User: The target is ferrous iron transport protein A from a Methanophagales archaeon.

Target sequence: MGGLVIEEVRSRSIKMVEKRVGDTNTDRGPVPLTMLLPGERAKIVALGAGSGRQRHFRTMGLKEGKIVVIIATQPARGPLVIDVEGTLIAIGRGMARQILIQKI

Starting nanobody, numbered sequentially along the chain: QVQLQESGGGLVQAGGSLRLSCAVSGSVSSIDLMGWYRQAPGKQREFVASISRGGSANYRDSVKGRFTISRDNAKNTVYLQMNSLKPEDTAVYYCNAVELSGGGSVIKGNYWGQGTQVTVSS

The predicted pose of the binder on its target:
Amino acid sequence: MGGLVIEEVRSRSIKMVEKRVGDTNTDRGPVPLTMLLPGERAKIVALGAGSGRQRHFRTMGLKEGKIVVIIATQPARGPLVIDVEGTLIAIGRGMARQILIQKI
Amino acid sequence: QVQLQESGGGLVQAGGSLRLSCAVSGSVSSIDLMGWYRQAPGKQREFVASISRGGSANYRDSVKGRFTISRDNAKNTVYLQMNSLKPEDTAVYYCNAVELSGGGSVIKGNYWGQGTQVTVSS
């Protein structure tokens, strides 16, 4: 898998780093949820910047430490359907990019 | 109103095959996403496979190449062909059907079956 995401966010330390990765390497740095391939499992490690956004995500059922799986993607880069430990959530890609995960 | 009926579970030896079926009936306008999940005793329910109306399928990594999901839109039925079964596939398998709206950003309906037991002996 070769996801290319390069992003430096000046106001928060939410950073996405380009990595050359193999399927078995669990040392890959955190990446946005939108980089996870369908069927892959990942742990949520960060929920965007700012307490308001974090509360909103937690209200949806998203929480650091929970395991997430991409269930489906919509055409034309549309919303994702994800499973968060038994809870199905539909989420737009803009919001999904703010969620950092660690592939496991 | 919306009912999911699973069938096809049972006991099989390792290396064997099973085919699960799930029919969706009732008052539905459109089922956008159908899928299979499983839950082993003492474990959380986990995603196994999904399939969109257009036939796009996704699989949990551990079942890729062994399981095949398919659907018959005219019958509102989803299938899971399970080959090369292993003892770790032992679980209750649940059928899921999802209605989406808002261009896919809203879950309008989320329906689950009662589950069917799959037991794989070594």

Reply: Every structure and binding outcome here is a computed prediction, not a measurement.

User: The first mutant combines G104D and I107M in CDR3. Gly104 grazes the target's Gln74, Pro79 and Ala90, while Ile107 packs against its Leu88, Ile89 and Ala90. Does predicted binding match, exceed or fall short of the starting design's?

Reply: It falls short, and no reliable pose emerges. Aspartate may crowd a spot suited to glycine, or flexible methionine may fit less snugly than isoleucine. The starting design remains the current lead.

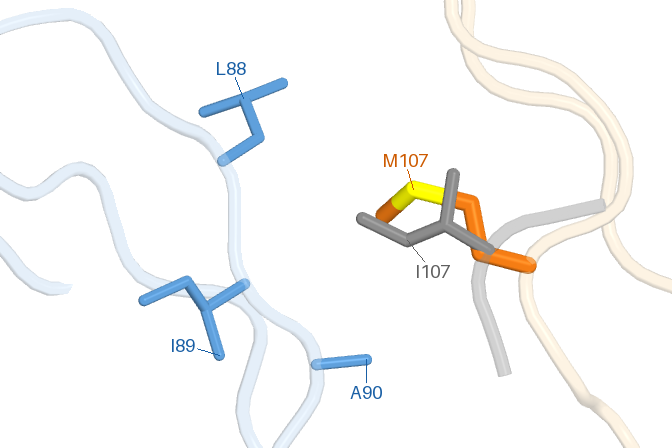
I107M overlaid on the earlier pose near target Leu88, Ile89 and Ala90, with the old side chain gray, the new one orange and target residues blue. Only one of the repeated predictions is pictured each time, with dashes for its possible hydrogen bonds; the text goes by what most predictions agree on, which may be fewer bonds.

User: Do Y59Q and G104H strengthen binding? Tyr59 in CDR2 brushes the target's Pro38 and Gly39, and Gly104 lies by its Gln74, Pro79 and Ala90.

Reply: No, predicted binding gets much weaker, with no dependable pose. Histidine may be too bulky here, though losing the tyrosine ring could also matter.

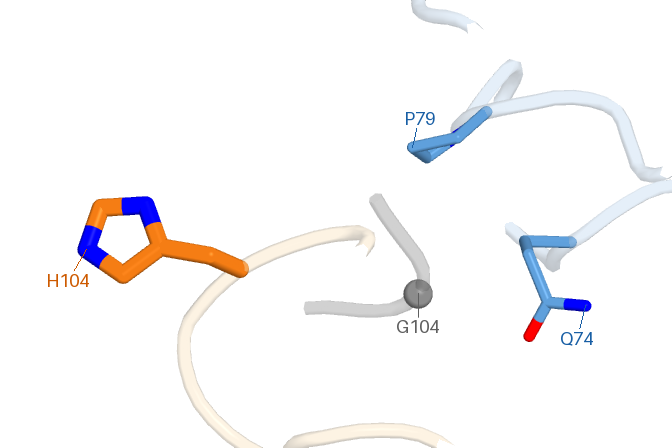
G104H overlaid on the earlier pose beside target Gln74 and Pro79.

User: Gly102 in CDR3 has no consistent target contact. Is my colleague right that G102P binds more poorly?

Reply: No, it is predicted to bind more strongly and becomes the current lead. Proline makes no consistent contact either, and the binder's Ser105 loses its packing on target Pro79. Contacts don't explain the gain, but proline may stiffen the loop in a useful shape.

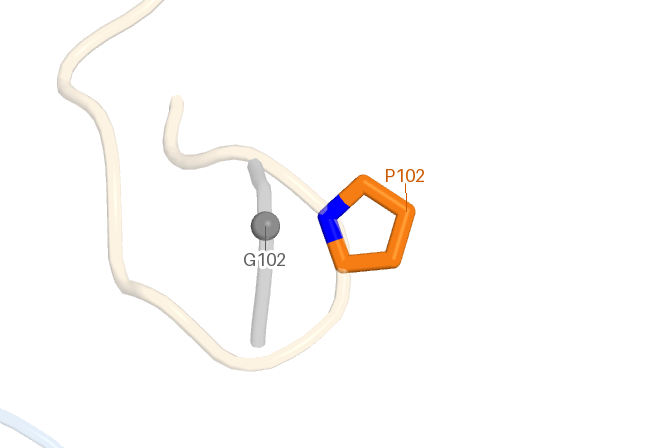
G102P, with the old binder overlaid on the new pose and no target residue close enough to draw.

User: Leu100 in CDR3 rests against the target's Val81. What does L100D do to binding?

Reply: Predicted binding becomes much weaker, and the mutant has no convincing pose. Aspartate probably forfeits the hydrophobic contact and puts a charge where shedding water is costly.

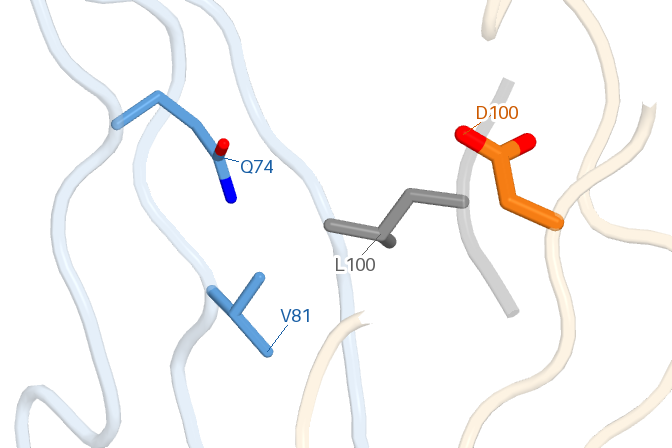
L100D overlaid on the earlier pose near target Gln74 and Val81.

User: Asn58 in CDR2 packs against the target's Pro38 and hydrogen-bonds to the backbone of its Ile71. Could N58V cost the binder some grip?

Reply: No, the modelled grip tightens, making this the current lead. Valine gives up the hydrogen bond but packs against both Pro38 and Ile71. A compact nonpolar side chain apparently suits that patch better.

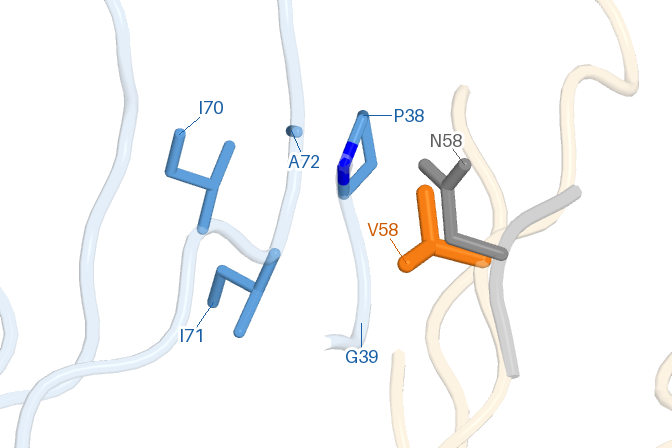
N58V beside target Pro38, Ile71 and their neighbors.

User: Next come S105L and I107F in CDR3. Ser105 skims the target's Pro79 and Ala90, and Ile107 sits against its Leu88 and Ile89. How does this mutant compare with the current lead?

Reply: Its predicted binding falls far short, without a trustworthy pose. Both mutations add bulk and may overcrowd the loop against the target's strand, but neither can be singled out.

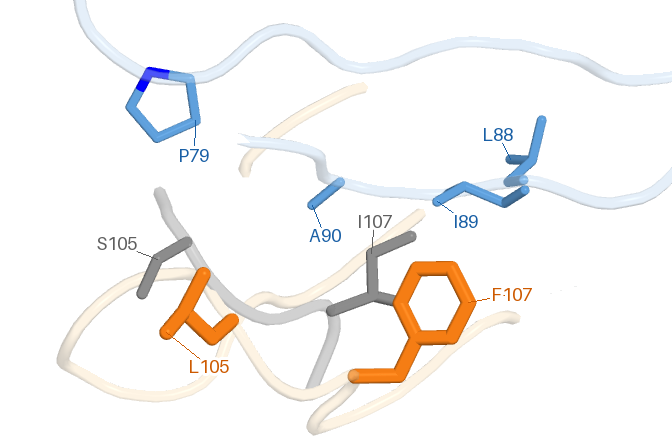
S105L and I107F overlaid on the earlier pose near target Pro79, Leu88, Ile89 and Ala90.

User: Do L33I and S105N strengthen binding? Leu33 in CDR1 packs against the target's Ile71, Ala72 and Val81, while Ser105 only grazes its Pro79 and Ala90.

Reply: Yes, predicted binding strengthens, and both mutations join the current lead. Ile33 keeps Ala72 and Val81 but no longer packs on Ile71, and Asn105 touches as lightly as serine. Isoleucine's branching might seat it better, but the contacts show no clear cause, and the credit belongs to the pair.

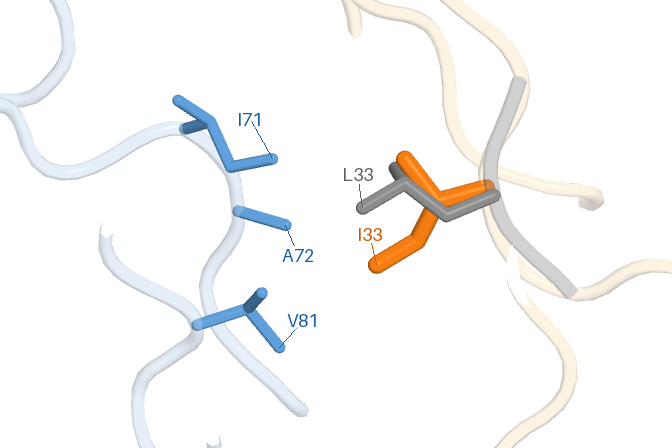
L33I beside target Ile71, Ala72 and Val81.

User: Ser56 in CDR2 makes no lasting target contact. My colleague expects S56R to bind more poorly. Is that so?

Reply: No, predicted binding is comparable, and the current lead stays. Arginine just reaches the target's Thr73, so it probably remains mostly in solvent.

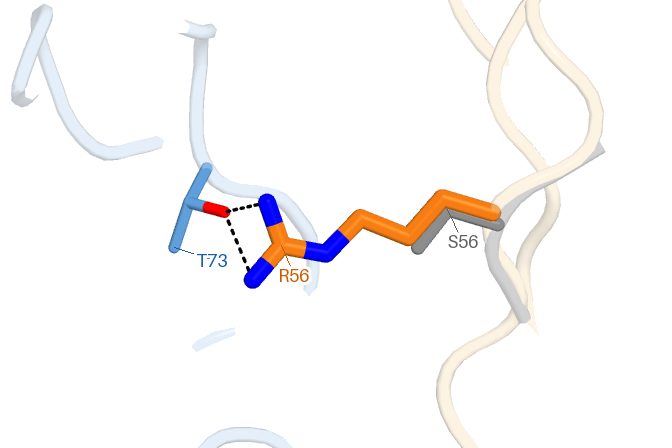
S56R near target Thr73.

User: Asn110 in CDR3 lightly touches the target's Leu88. What consequence does N110D have?

Reply: Binding is predicted to weaken. Aspartate keeps that light touch, and the binder's framework Tyr37 gains packing on target Asp83. The contacts don't explain the loss, though a negative charge may be unwelcome at a site containing the target's Asp83 and Glu85.

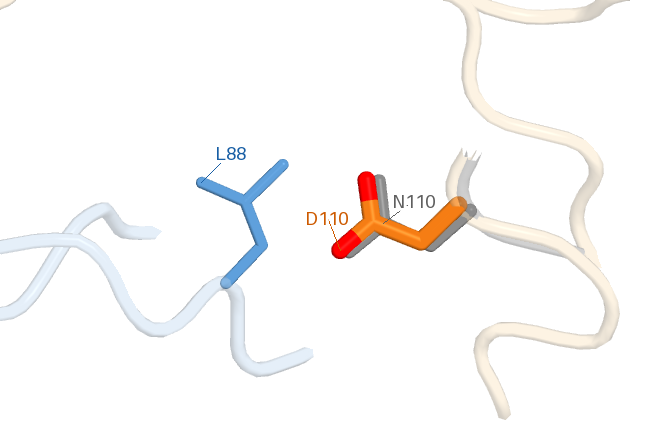
N110D near target Leu88.

User: Val58 nestles against the target's Pro38 and Ile71. Could V58M loosen the grip?

Reply: Yes, the predicted grip loosens greatly. Methionine actually touches more of the target, adding Ile70, Ala72 and Thr73. Its long, flexible side chain may fit awkwardly where valine is snug, so wider contact need not mean better binding.

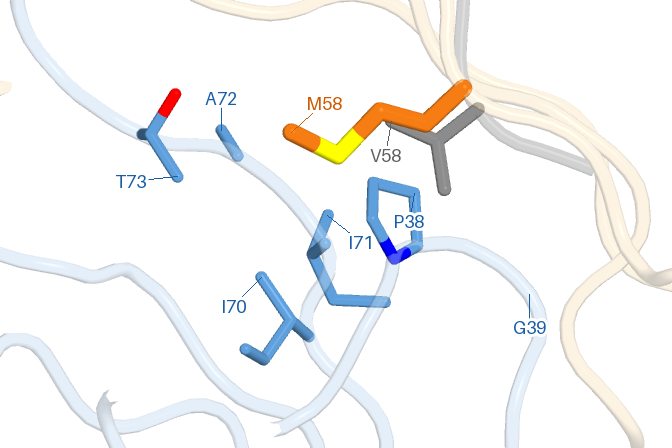
V58M beside target Pro38 and the stretch from Ile70 to Thr73.

User: In CDR3, Val98 brushes the target's Leu88, and Gly104 its Pro79 and Ala90. Does a mutant with V98M and G104V keep, beat or trail the current lead's binding?

Reply: It is predicted to trail badly, and its pose is uncertain. Every replacement of Gly104 accompanies a loss, suggesting that the loop needs glycine's small size or flexibility. Each comes with a second mutation, however, and here methionine could be responsible.

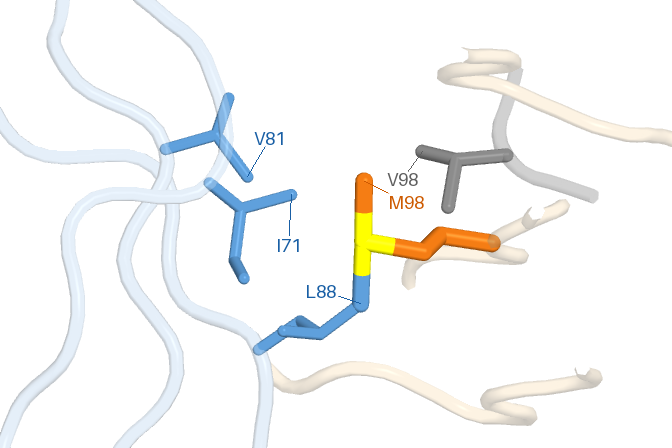
V98M near target Ile71, Val81 and Leu88.

User: Val106 in CDR3 makes only glancing contact with the target's Ala90. Does V106I strengthen binding?

Reply: No, predicted binding stays about the same, so valine is kept. Isoleucine also just grazes Ala90, and its extra carbon seems to find little to cover. The binder's Tyr37 packs on target Asp83 without evident benefit.

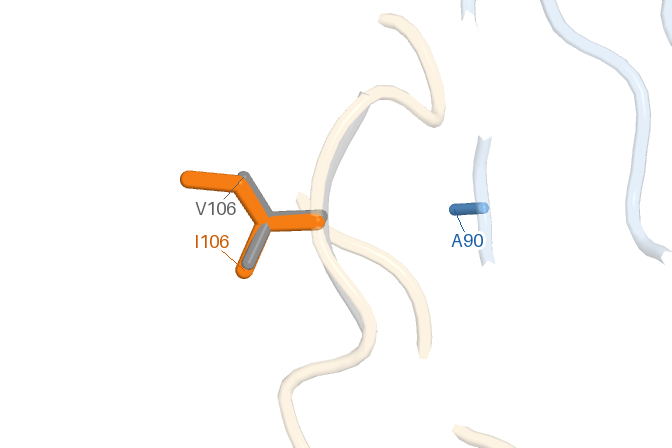
V106I near target Ala90.

User: Ile33 packs against the target's Ala72 and Val81, and the binder's Leu100 shares that Val81. Is my colleague right to expect poorer binding from I33T with L100N?

Reply: Yes, predicted binding is far poorer. Thr33 merely brushes Ala72 and Asn100 hardly reaches Val81, although the binder's Tyr37 again meets target Asp83. Together, the polar replacements probably strip away the hydrophobic cover over Val81.

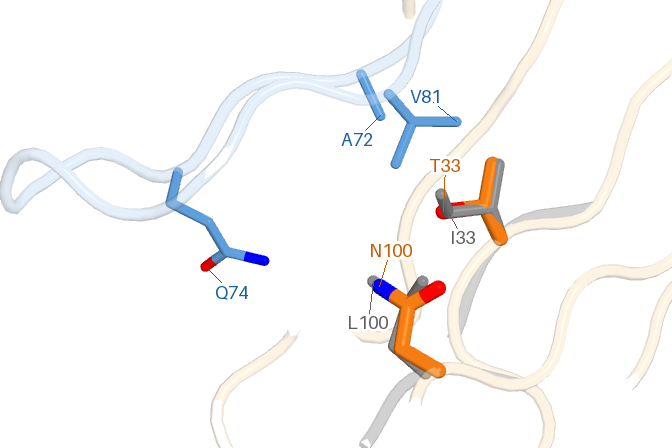
I33T and L100N near target Ala72, Gln74 and Val81.

User: Ser52 in CDR2 has no regular contact with the target. How does S52T affect binding?

Reply: Predicted binding is essentially unchanged, and serine stays. Threonine makes a faint contact with the target's Ala72, apparently too little to matter.

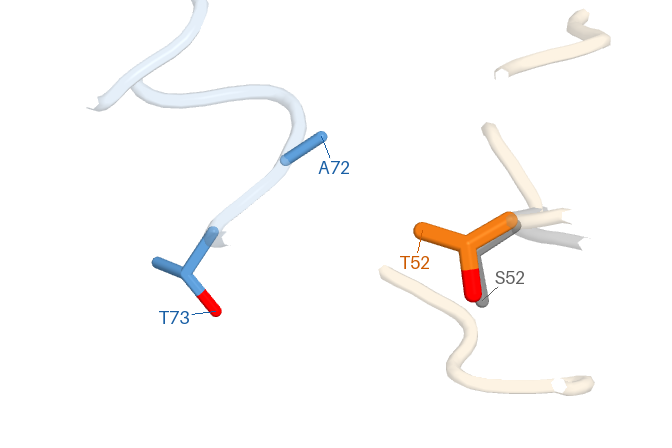
S52T near target Ala72 and Thr73.

User: Asn96, at the base of CDR3, skims the target's Leu88. Could N96M cost some grip?

Reply: No, the modelled grip stays about as before. Methionine grazes Ile71 and Leu88. Elsewhere, the binder's Tyr37 packs against and hydrogen-bonds to target Asp83, and its Gly104 backbone hydrogen-bonds to target Gln74. These bonds may only replace ones to water, and the mutation is not carried forward.

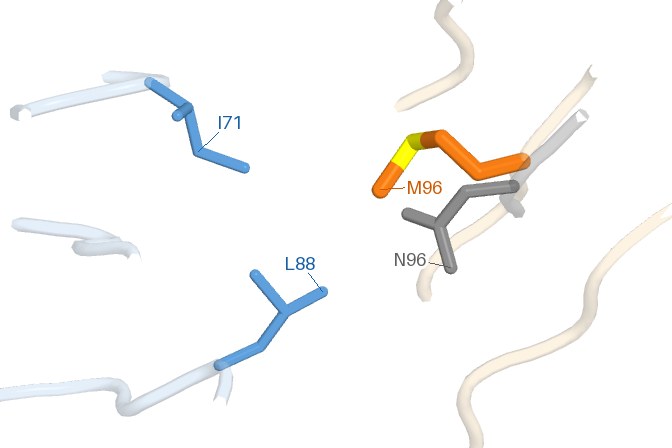
N96M near target Ile71 and Leu88.

User: Now take R53S with V58N in CDR2. Arg53 has no persistent target contact, while Val58 lies against the target's Pro38 and Ile71. Where does this mutant stand against the current lead?

Reply: Its predicted binding falls far below. Ser53 makes no persistent contact either. Asn58 keeps Pro38 and regains the hydrogen bond to Ile71's backbone, but loses valine's packing on that residue. This fits the earlier preference for valine, though removing arginine may contribute.

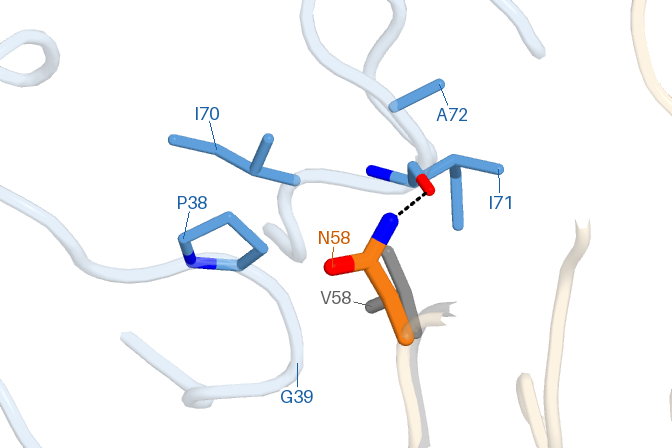
V58N beside target Pro38, Ile71 and their neighbors.

User: Do V58E and L100S strengthen binding? Val58 covers the target's Pro38 and Ile71, and Leu100 covers its Val81.

Reply: No, predicted binding drops sharply, leaving no credible pose. Two hydrophobic contacts give way to a charge and a small hydroxyl side chain, and either change could be damaging.

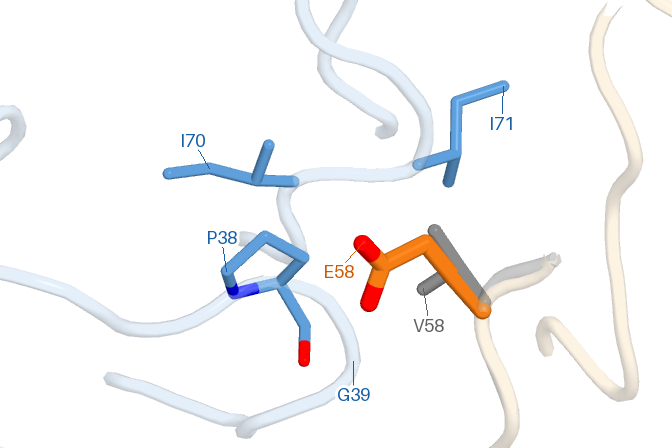
V58E overlaid on the earlier pose near target Pro38, Gly39, Ile70 and Ile71.

User: Ile33 sits against the target's Ala72 and Val81. My colleague thinks I33V binds more poorly. Do you agree?

Reply: Yes, it is predicted to bind much more poorly. The pose shifts, and valine has no stable target contact. Being one carbon shorter than leucine or isoleucine, it may not reach far enough to anchor the binder.

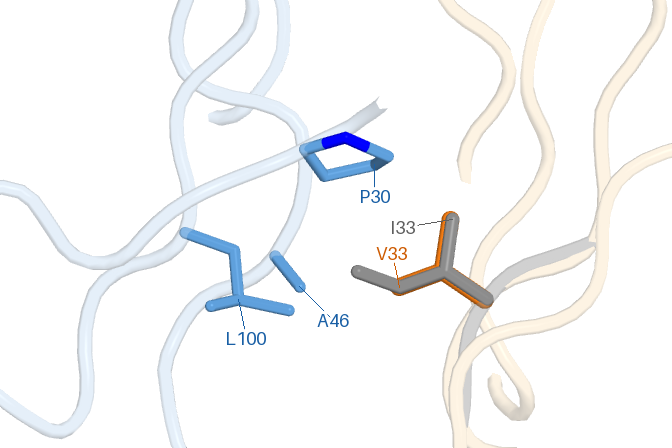
I33V, with the old binder overlaid on the new pose, showing the target's Pro30, Ala46 and Leu100.

User: Which design is best overall, and what does this target want from a binder?

Reply: The best carries L33I, N58V, G102P and S105N. It has a confidently modelled interface and is predicted to bind far better than the starting design.

Final sequence: QVQLQESGGGLVQAGGSLRLSCAVSGSVSSIDIMGWYRQAPGKQREFVASISRGGSAVYRDSVKGRFTISRDNAKNTVYLQMNSLKPEDTAVYYCNAVELSPGGNVIKGNYWGQGTQVTVSS

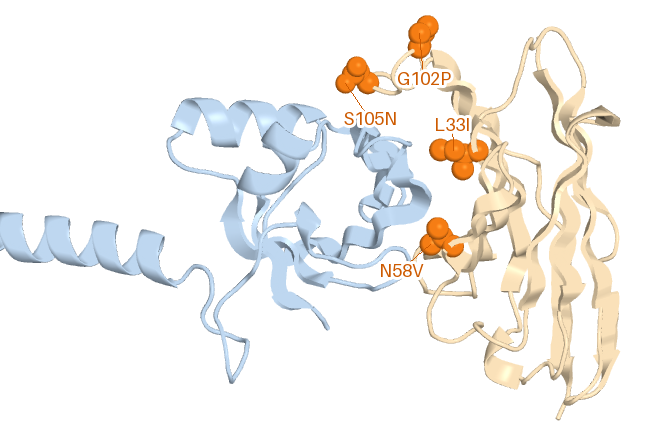
The final complex, with the target pale blue, the binder pale orange and side chains that differ from the start as orange spheres.

The predictions favor well-fitted aliphatic side chains against the target's hydrophobic strands. The binder's Ile33 and Leu100 cover target Val81, with Ile33 also on Ala72. Val58 fits against target Pro38 and Ile71, and Ile107 against Leu88 and Ile89. The binder's Phe47, packed on target Val69 and Ile71, and Ser50, hydrogen-bonded to Ile71's backbone, complete the interface, though neither is tested by mutation. Also untested is its Arg60, which sits near the like-charged target Arg41.

In CDR3, the predictions favor proline at 102 and, less certainly, keeping Gly104 and Ile107, whose replacements all come in pairs. They argue against shortening residue 33, putting methionine or a polar side chain at 58, making 100 polar or charged, and placing aspartate at 110. The light contacts gained at 52, 56 and 96, like the extra carbon at 106, bring no predicted benefit, so this target appears to reward close fit at a few hydrophobic anchors more than extra contact.